# Interface variants of a minibinder against a putative phage metallopeptidase

## The starting design

The starting design is a 72-residue minibinder that sets helices and a terminal strand against a putative phage metallopeptidase domain-containing protein from the Patescibacteria group.

Target sequence: MQKYIKNHKRGRGIVWEVAPDVKKRLSHLVTSLDISWVKPTRVFCLRSFNAKTHAIARIWGLGKIWQGVLQVEAAYIVEVISEKYDKLPEVEKDKVILHEITHIPRNFSGALAPHIRRGPRNFHRKLEVLVAQYFRSLK

Starting sequence: DEEELLKRAKRAIKVLEKKVKNKEKFEKYSKKQLKKAEKRAEKYDSDSALLQFLITLSNEFGIKDFFEVYDY

Co-folded model of the target and the binder:
């Protein structure tokens, strides 16, 4: 089953598909680290092919304009770039997905939180510490 | 719900159309992507199909106004 990815026709533009494996991983990490403000049902996971980027993954925040126009709640999209993400060891995949989770603010508003490297009030810094502790515990 | 997906996708098309330079290309492309979204809603849920539709259009036409995006 997993080998069929090598048979994808490579080519012209970006191709997107739903990534159930990423969703499962994300849900597991949120539960394991007790990241209570993240609503897994409102974090959608996609895989892209032929993306012209050096990134391994991207996170998208569904902004308030879309929420209003579409009459939907806040949401986030975690995108993995197949050519860079799929070949990673399991621990590295965990690190990538946890990194994307750190961009989700506590108010779950659809905005993205940058990694601010200042002050003890930076809740994203605290999550990064928890992420590091999780990876240390896997050893 | 495919009916709600279609309603929301059409609203999104109207919003995005105002931001694109090549409206003819956008019209053709969005119609194609809407058909794909309908098929995905049959396999998955309507929200996943809608969000994939939005990202696909936003990325293709370089419309950044309605998402925040961070690369890793």
């Amino acid at each position: 089953m997993q080998k069929y990815i090598k048979n994808h026709k490579r080519g012209r533009g970006i191709v997107w598909e739903v990534a159930p494996d990423v969703k499962k991983r994300l849900s597991h990490l949120v539960t394991s680290l007790d990241i209570s403000w993240v609503k897994p049902t409102r974090v959608f996971c996609l895989r892209s092919f032929n993306a012209k980027t050096h990134a391994i993954a991207r996170i998208w925040g569904l902004g308030k304009i879309w929420q209003g126009v579409l009459q939907v709640e806040a949401a986030y999209i975690v995108e993995v770039i197949s050519e860079k993400y799929d070949k990673l060891p399991e621990v590295e995949k965990d690190k990538v997905i946890l990194h994307e989770i750190t961009h989700i603010p506590r108010n779950f508003s659809g905005a993205l939180a940058p990694h601010i490297r200042r002050g003890p009030r930076n809740f994203h810094r605290k999550l990064e510490v928890l992420v590091a502790q999780y990876f240390r515990s896997l050893k | 719900d495919e009916e709600e997906l279609l309603k929301r996708a059409k609203r999104a098309i109207k919003v995005l159309e105002k931001k694109v330079k090549n409206k003819e290309k956008f019209e053709k492309y969005s119609k194609k992507q809407l058909k794909k979204a309908e098929k995905r809603a049959e396999k998955y849920d309507s929200d996943s199909a809608l969000l994939q539709f939005l990202i696909t259009l936003s990325n293709e036409f370089g419309i950044k106004d309605f998402f925040e995006v961070y690369d890793y």

All structures and outcomes here are computed predictions, not laboratory measurements.

The binder's first helix lies along target W66, V69 and L70, while its second touches target V18. Its third covers a largely hydrophobic sheet surface that includes target W16, F44, W60 and I77. Binder residues 66 to 72 pair through backbone hydrogen bonds with the target segment from I56 to G63. Each variant is built on, and compared with, the running best, initially this design.

## The helical face

The first variant changes R to F at position 11, in the first helix, and predicted binding is unchanged. The ring keeps the arginine's contact with target V69 and adds target L70, while binder V15 loses target V69. This may amount to an even trade in packing, and R11 stays.

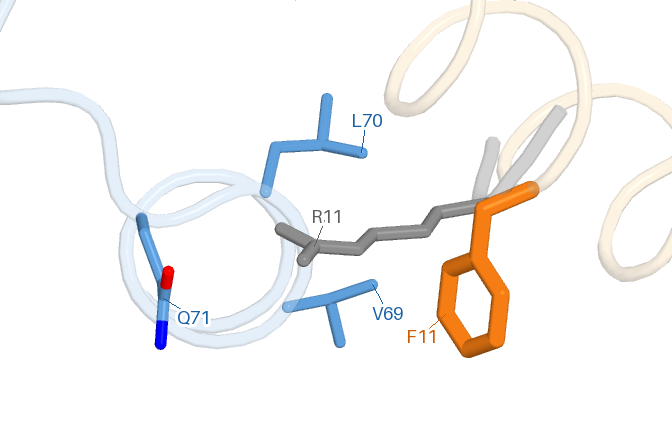
R to F at position 11 is shown beside target V69, L70 and Q71, with the old side chain gray, the new one orange and target residues blue. Throughout, dashed lines are the polar contacts of just the one model drawn; a bond that most other predictions lack is treated as absent in the text.

Changing L to H at position 50, in the third helix, reduces predicted binding. Histidine rests against target L70, which leucine only grazed, but binder R8 loses its hydrogen bonds to the backbone of target L70 and Q71. That disturbance plausibly outweighs the added contact.

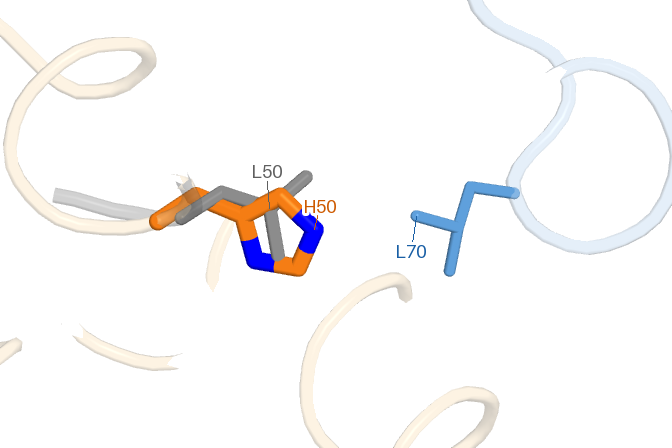
L to H at position 50, beside target L70.

Two third-helix changes, S to T at position 48 and I to L at position 55, together improve predicted binding. T48 settles against target V18, which serine scarcely reached. L55 retains target W16, W60 and I77, although binder T56 slips from W16. Threonine's extra methyl group or leucine's different branching may give a closer fit, but their effects cannot be separated. Both are carried forward.

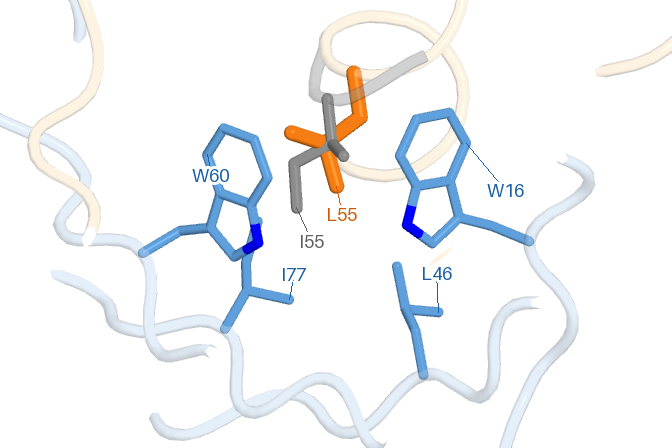
I to L at position 55, among target W16, L46, W60 and I77.

Predicted binding is reduced when R to Y at position 8, in the first helix, accompanies D to W at position 47, in the third. Both rings find hydrophobic partners, but R8's hydrogen bonds to the target backbone and D47's salt bridge with target R42 disappear. A new hydrogen bond from binder R11 to the backbone of target L70 apparently fails to compensate.

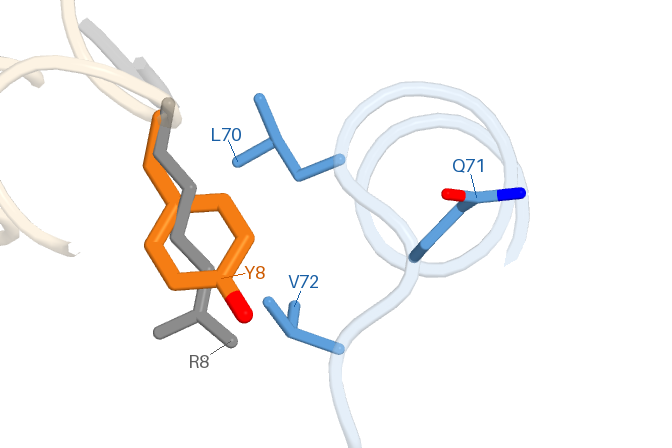
R to Y at position 8, with target L70, Q71 and V72.

## The terminal strand and the helices beside it

With F to M at position 67, at the start of the strand, predicted binding holds steady. Methionine keeps target W60, L62 and W66 but loses I77. A flexible hydrophobic chain seems an adequate substitute for the ring, though the running best retains F67.

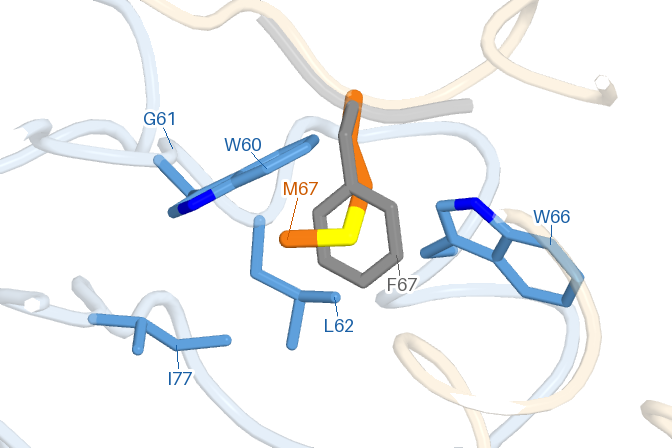
F to M at position 67, among target W60, L62, W66 and I77.

Combining R to E at position 8 with Y to L at position 44, in the second helix, greatly reduces predicted binding. L44 still meets target V18, whereas E8 loses the hydrogen bonds and only brushes target L70 and V72. Glutamate cannot donate to backbone carbonyls as arginine does, which offers a likely explanation, although neither change is tested alone.

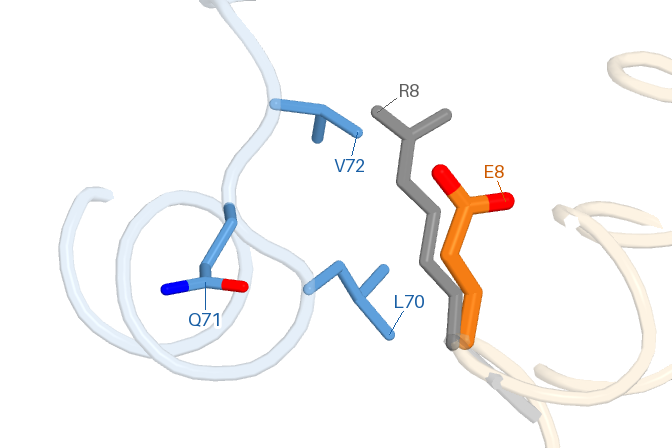
R to E at position 8, near target L70, Q71 and V72.

In the strand, Y to G at position 70 leaves predicted binding unchanged. The ring's contacts with target H103, L112 and P114 vanish, as do some made by neighbouring strand residues. The backbone pairing with target I59 survives and may matter more here than the side chain.

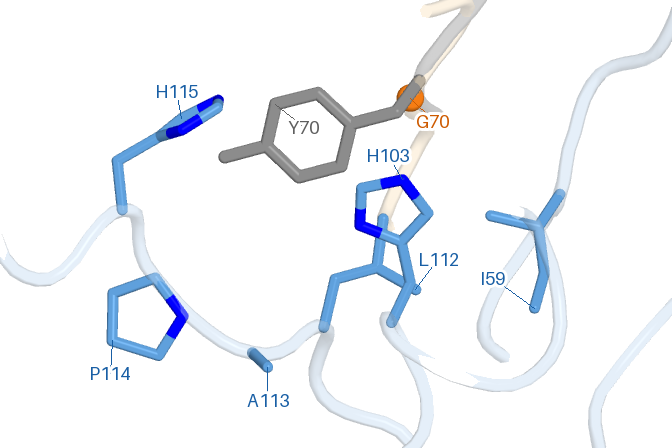
Y to G at position 70, with target I59, H103, L112 and P114.

Predicted binding is also unaffected by V to A at position 15, in the first helix. Alanine still touches target V69 but no longer reaches target W66. Other binder residues cover that tryptophan, perhaps making the loss easy to absorb.

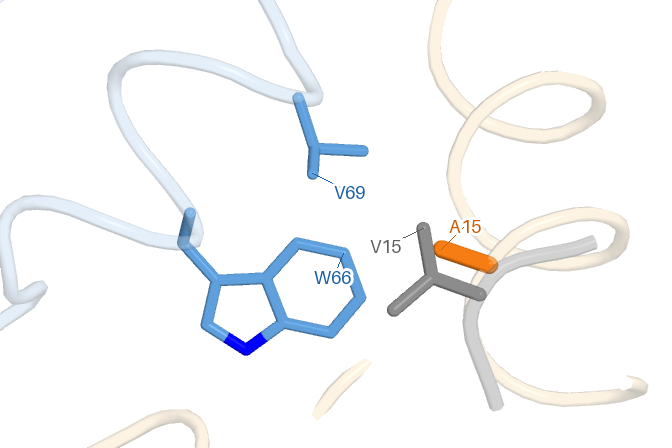
V to A at position 15, beside target W66 and V69.

A variant pairing D to Y at position 45, in a loop, with Y to F at position 72, at the strand's end, shows reduced predicted binding. D45 only skimmed target F44, and Y45 finds no stable partner. F72 preserves the backbone pairing and the packing against target V96 and H99. These contacts do not explain the reduction.

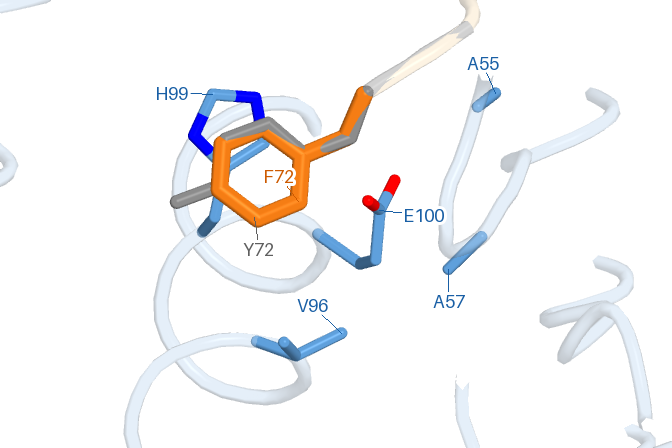
Y to F at position 72, with target A57, V96, H99 and E100.

Together, L to F at position 16 and L to R at position 51, in the first and third helices, reduce predicted binding. F16 loses leucine's contact with target W66. R51 gains a hydrogen bond to the backbone of target E73, but brings positive charge onto a hydrophobic patch near target R42. Repulsion, the lost packing and hydrogen bonds broken elsewhere could all contribute.

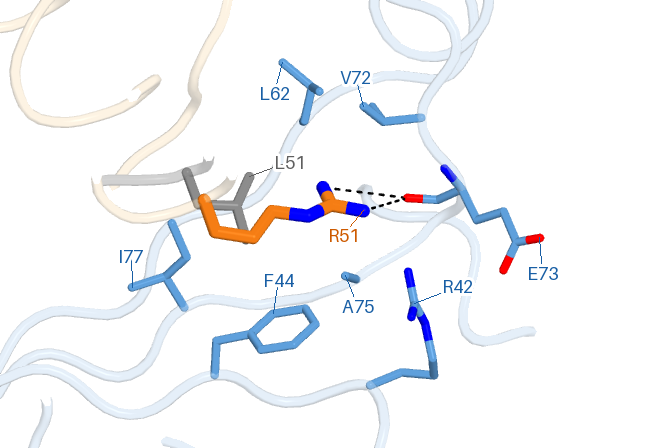
L to R at position 51, among target R42, F44, V72, E73 and I77.

## Side chains along the strand

Predicted binding is improved by Y to K at position 70 combined with D to E at position 71. K70 maintains the pairing with target I59 and still lies against target H103 and L112. E71 keeps a hydrogen bond to target T53 and adds a salt bridge with target R58. Glutamate's longer reach is a plausible cause, though it is not isolated. Both changes enter the running best.

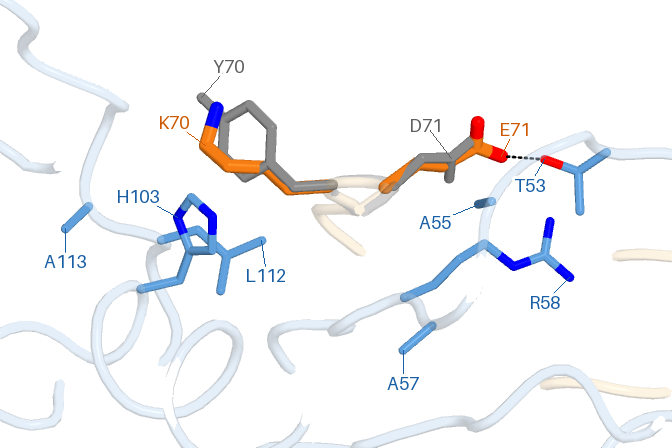
Y to K at position 70 and D to E at position 71, with target T53, R58, H103 and L112.

Changing E to S at position 68 makes no appreciable difference to predicted binding. Serine gives up contact with target A111 and a hydrogen bond to the backbone of target L112. It still touches L112 and pairs with target G61, which appears sufficient.

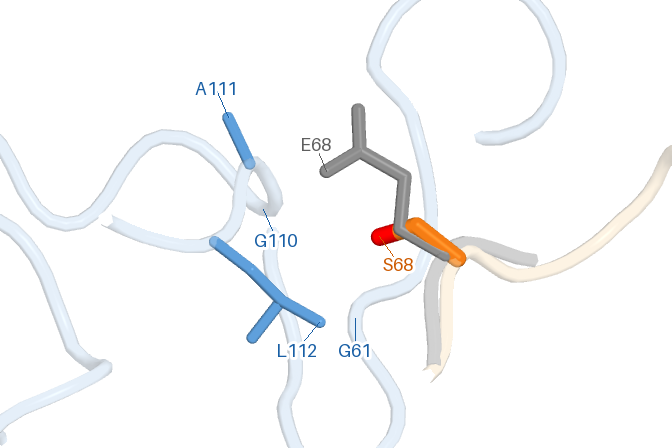
E to S at position 68, near target G61, A111 and L112.

A charge reversal, E to K at position 68, likewise leaves predicted binding unchanged. Lysine retains the same contacts as serine, suggesting that this site depends on its backbone more than its charge. The running best keeps E68.

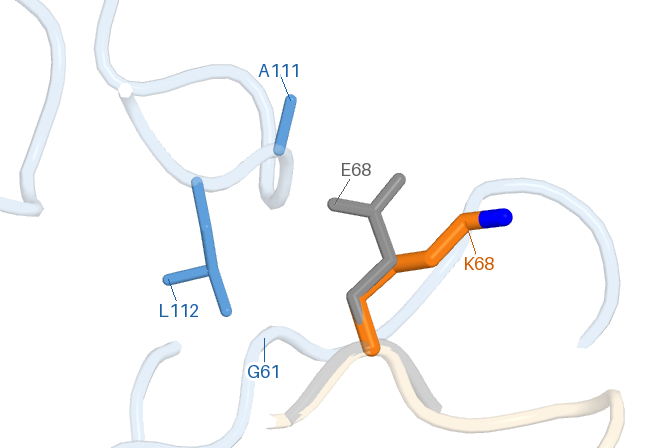
E to K at position 68, beside target G61, A111 and L112.

When K to L at position 70 joins Y to F at position 72, predicted binding stays level. Both residues preserve their backbone pairing and packing partners. The tyrosine hydroxyl seems dispensable in this setting, which cautions against blaming F72 alone for the earlier reduction.

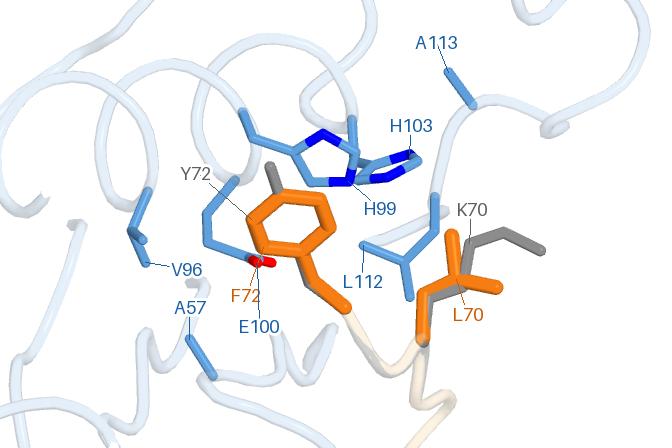
K to L at position 70 and Y to F at position 72, with target V96, H99, H103 and L112.

## The third helix

Predicted binding is unchanged after L to A at position 54. Alanine still contacts target W66, while binder L55 picks up a contact with target I77 and binder L51 loses one. The surrounding packing may adjust to the smaller side chain, but the change is not retained.

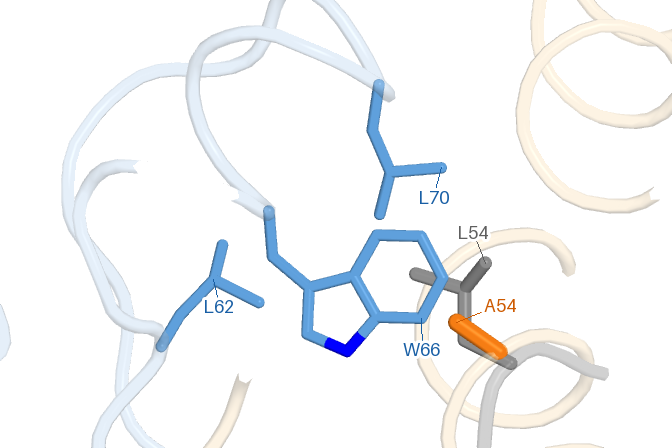
L to A at position 54, near target L62, W66 and L70.

The single change Q to I at position 52 improves predicted binding. Isoleucine gives up glutamine's packing against target W16 and the hydrogen bond to its backbone, keeping only target L46. Elsewhere, binder L55 regains target I77, and binder R11 bonds to the backbone of target V69. A nonpolar side chain may suit L46 better and cost less to remove from water. I52 is carried forward.

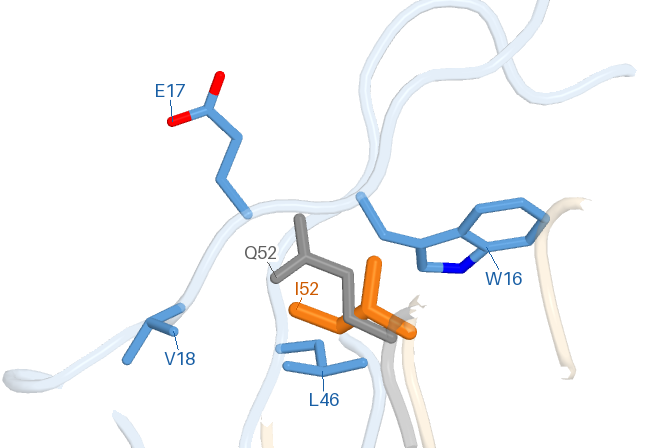
Q to I at position 52, with target W16, E17, V18 and L46.

With L to V at position 51 and T to Y at position 56, predicted binding remains about the same. V51 keeps target F44 and I77, while Y56 lies against target W16 and hydrogen-bonds to its backbone. The changes may each be neutral or may offset one another, and neither is kept.

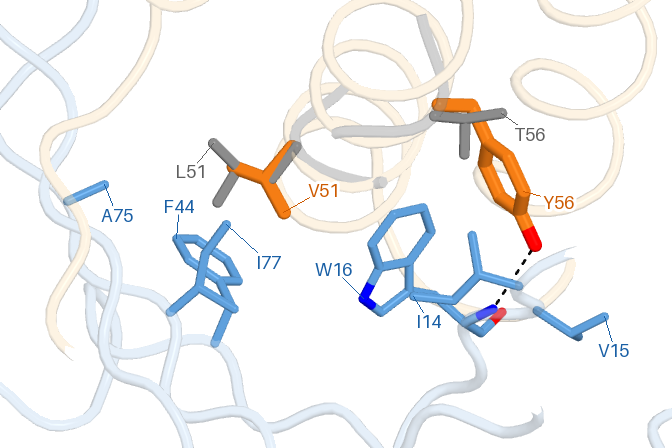
L to V at position 51 and T to Y at position 56, with target W16, F44 and I77.

## The interface as a whole

The best design overall carries T48, I52, L55, K70 and E71. Its predicted binding is greatly improved over the start, and its interface is modelled with confidence.

Final sequence: DEEELLKRAKRAIKVLEKKVKNKEKFEKYSKKQLKKAEKRAEKYDSDTALLIFLLTLSNEFGIKDFFEVKEY

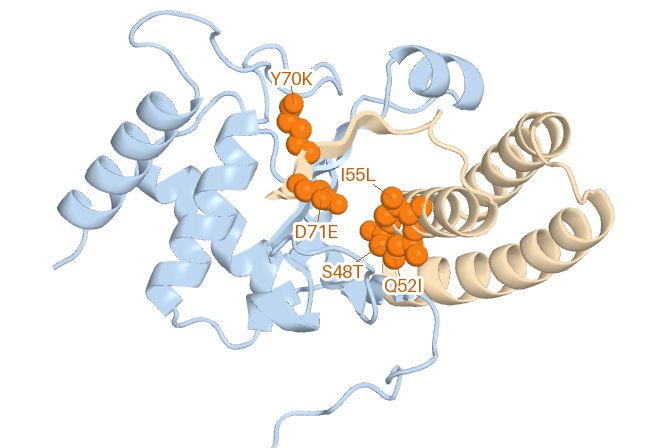
The whole final complex, with the target pale blue, the binder pale orange and side chains that differ from the start as orange spheres.

The predictions favor a hydrophobic helical face bordered by polar anchors. Aliphatic side chains at binder positions 51, 52 and 55 cover target W16, F44, L46, W60 and I77, with threonine nearby at binder position 48. At the border, binder R8 donates hydrogen bonds to the target backbone, and binder D47 pairs with target R42.

Along the strand, they favor backbone pairing through binder positions 68, 70 and 72, a hydrophobic residue at 67, and glutamate at 71 within reach of target R58. Side chains at 68 and 70 can vary widely, whereas only aromatic ones are tried at 72. In the helices, positions 15 and 54 each tolerate alanine.

The features to avoid, inferred mostly from paired changes, are loss of the anchors at binder positions 8 and 47, histidine at 50, positive charge at 51, and possibly aromatic rings at 16 and 45.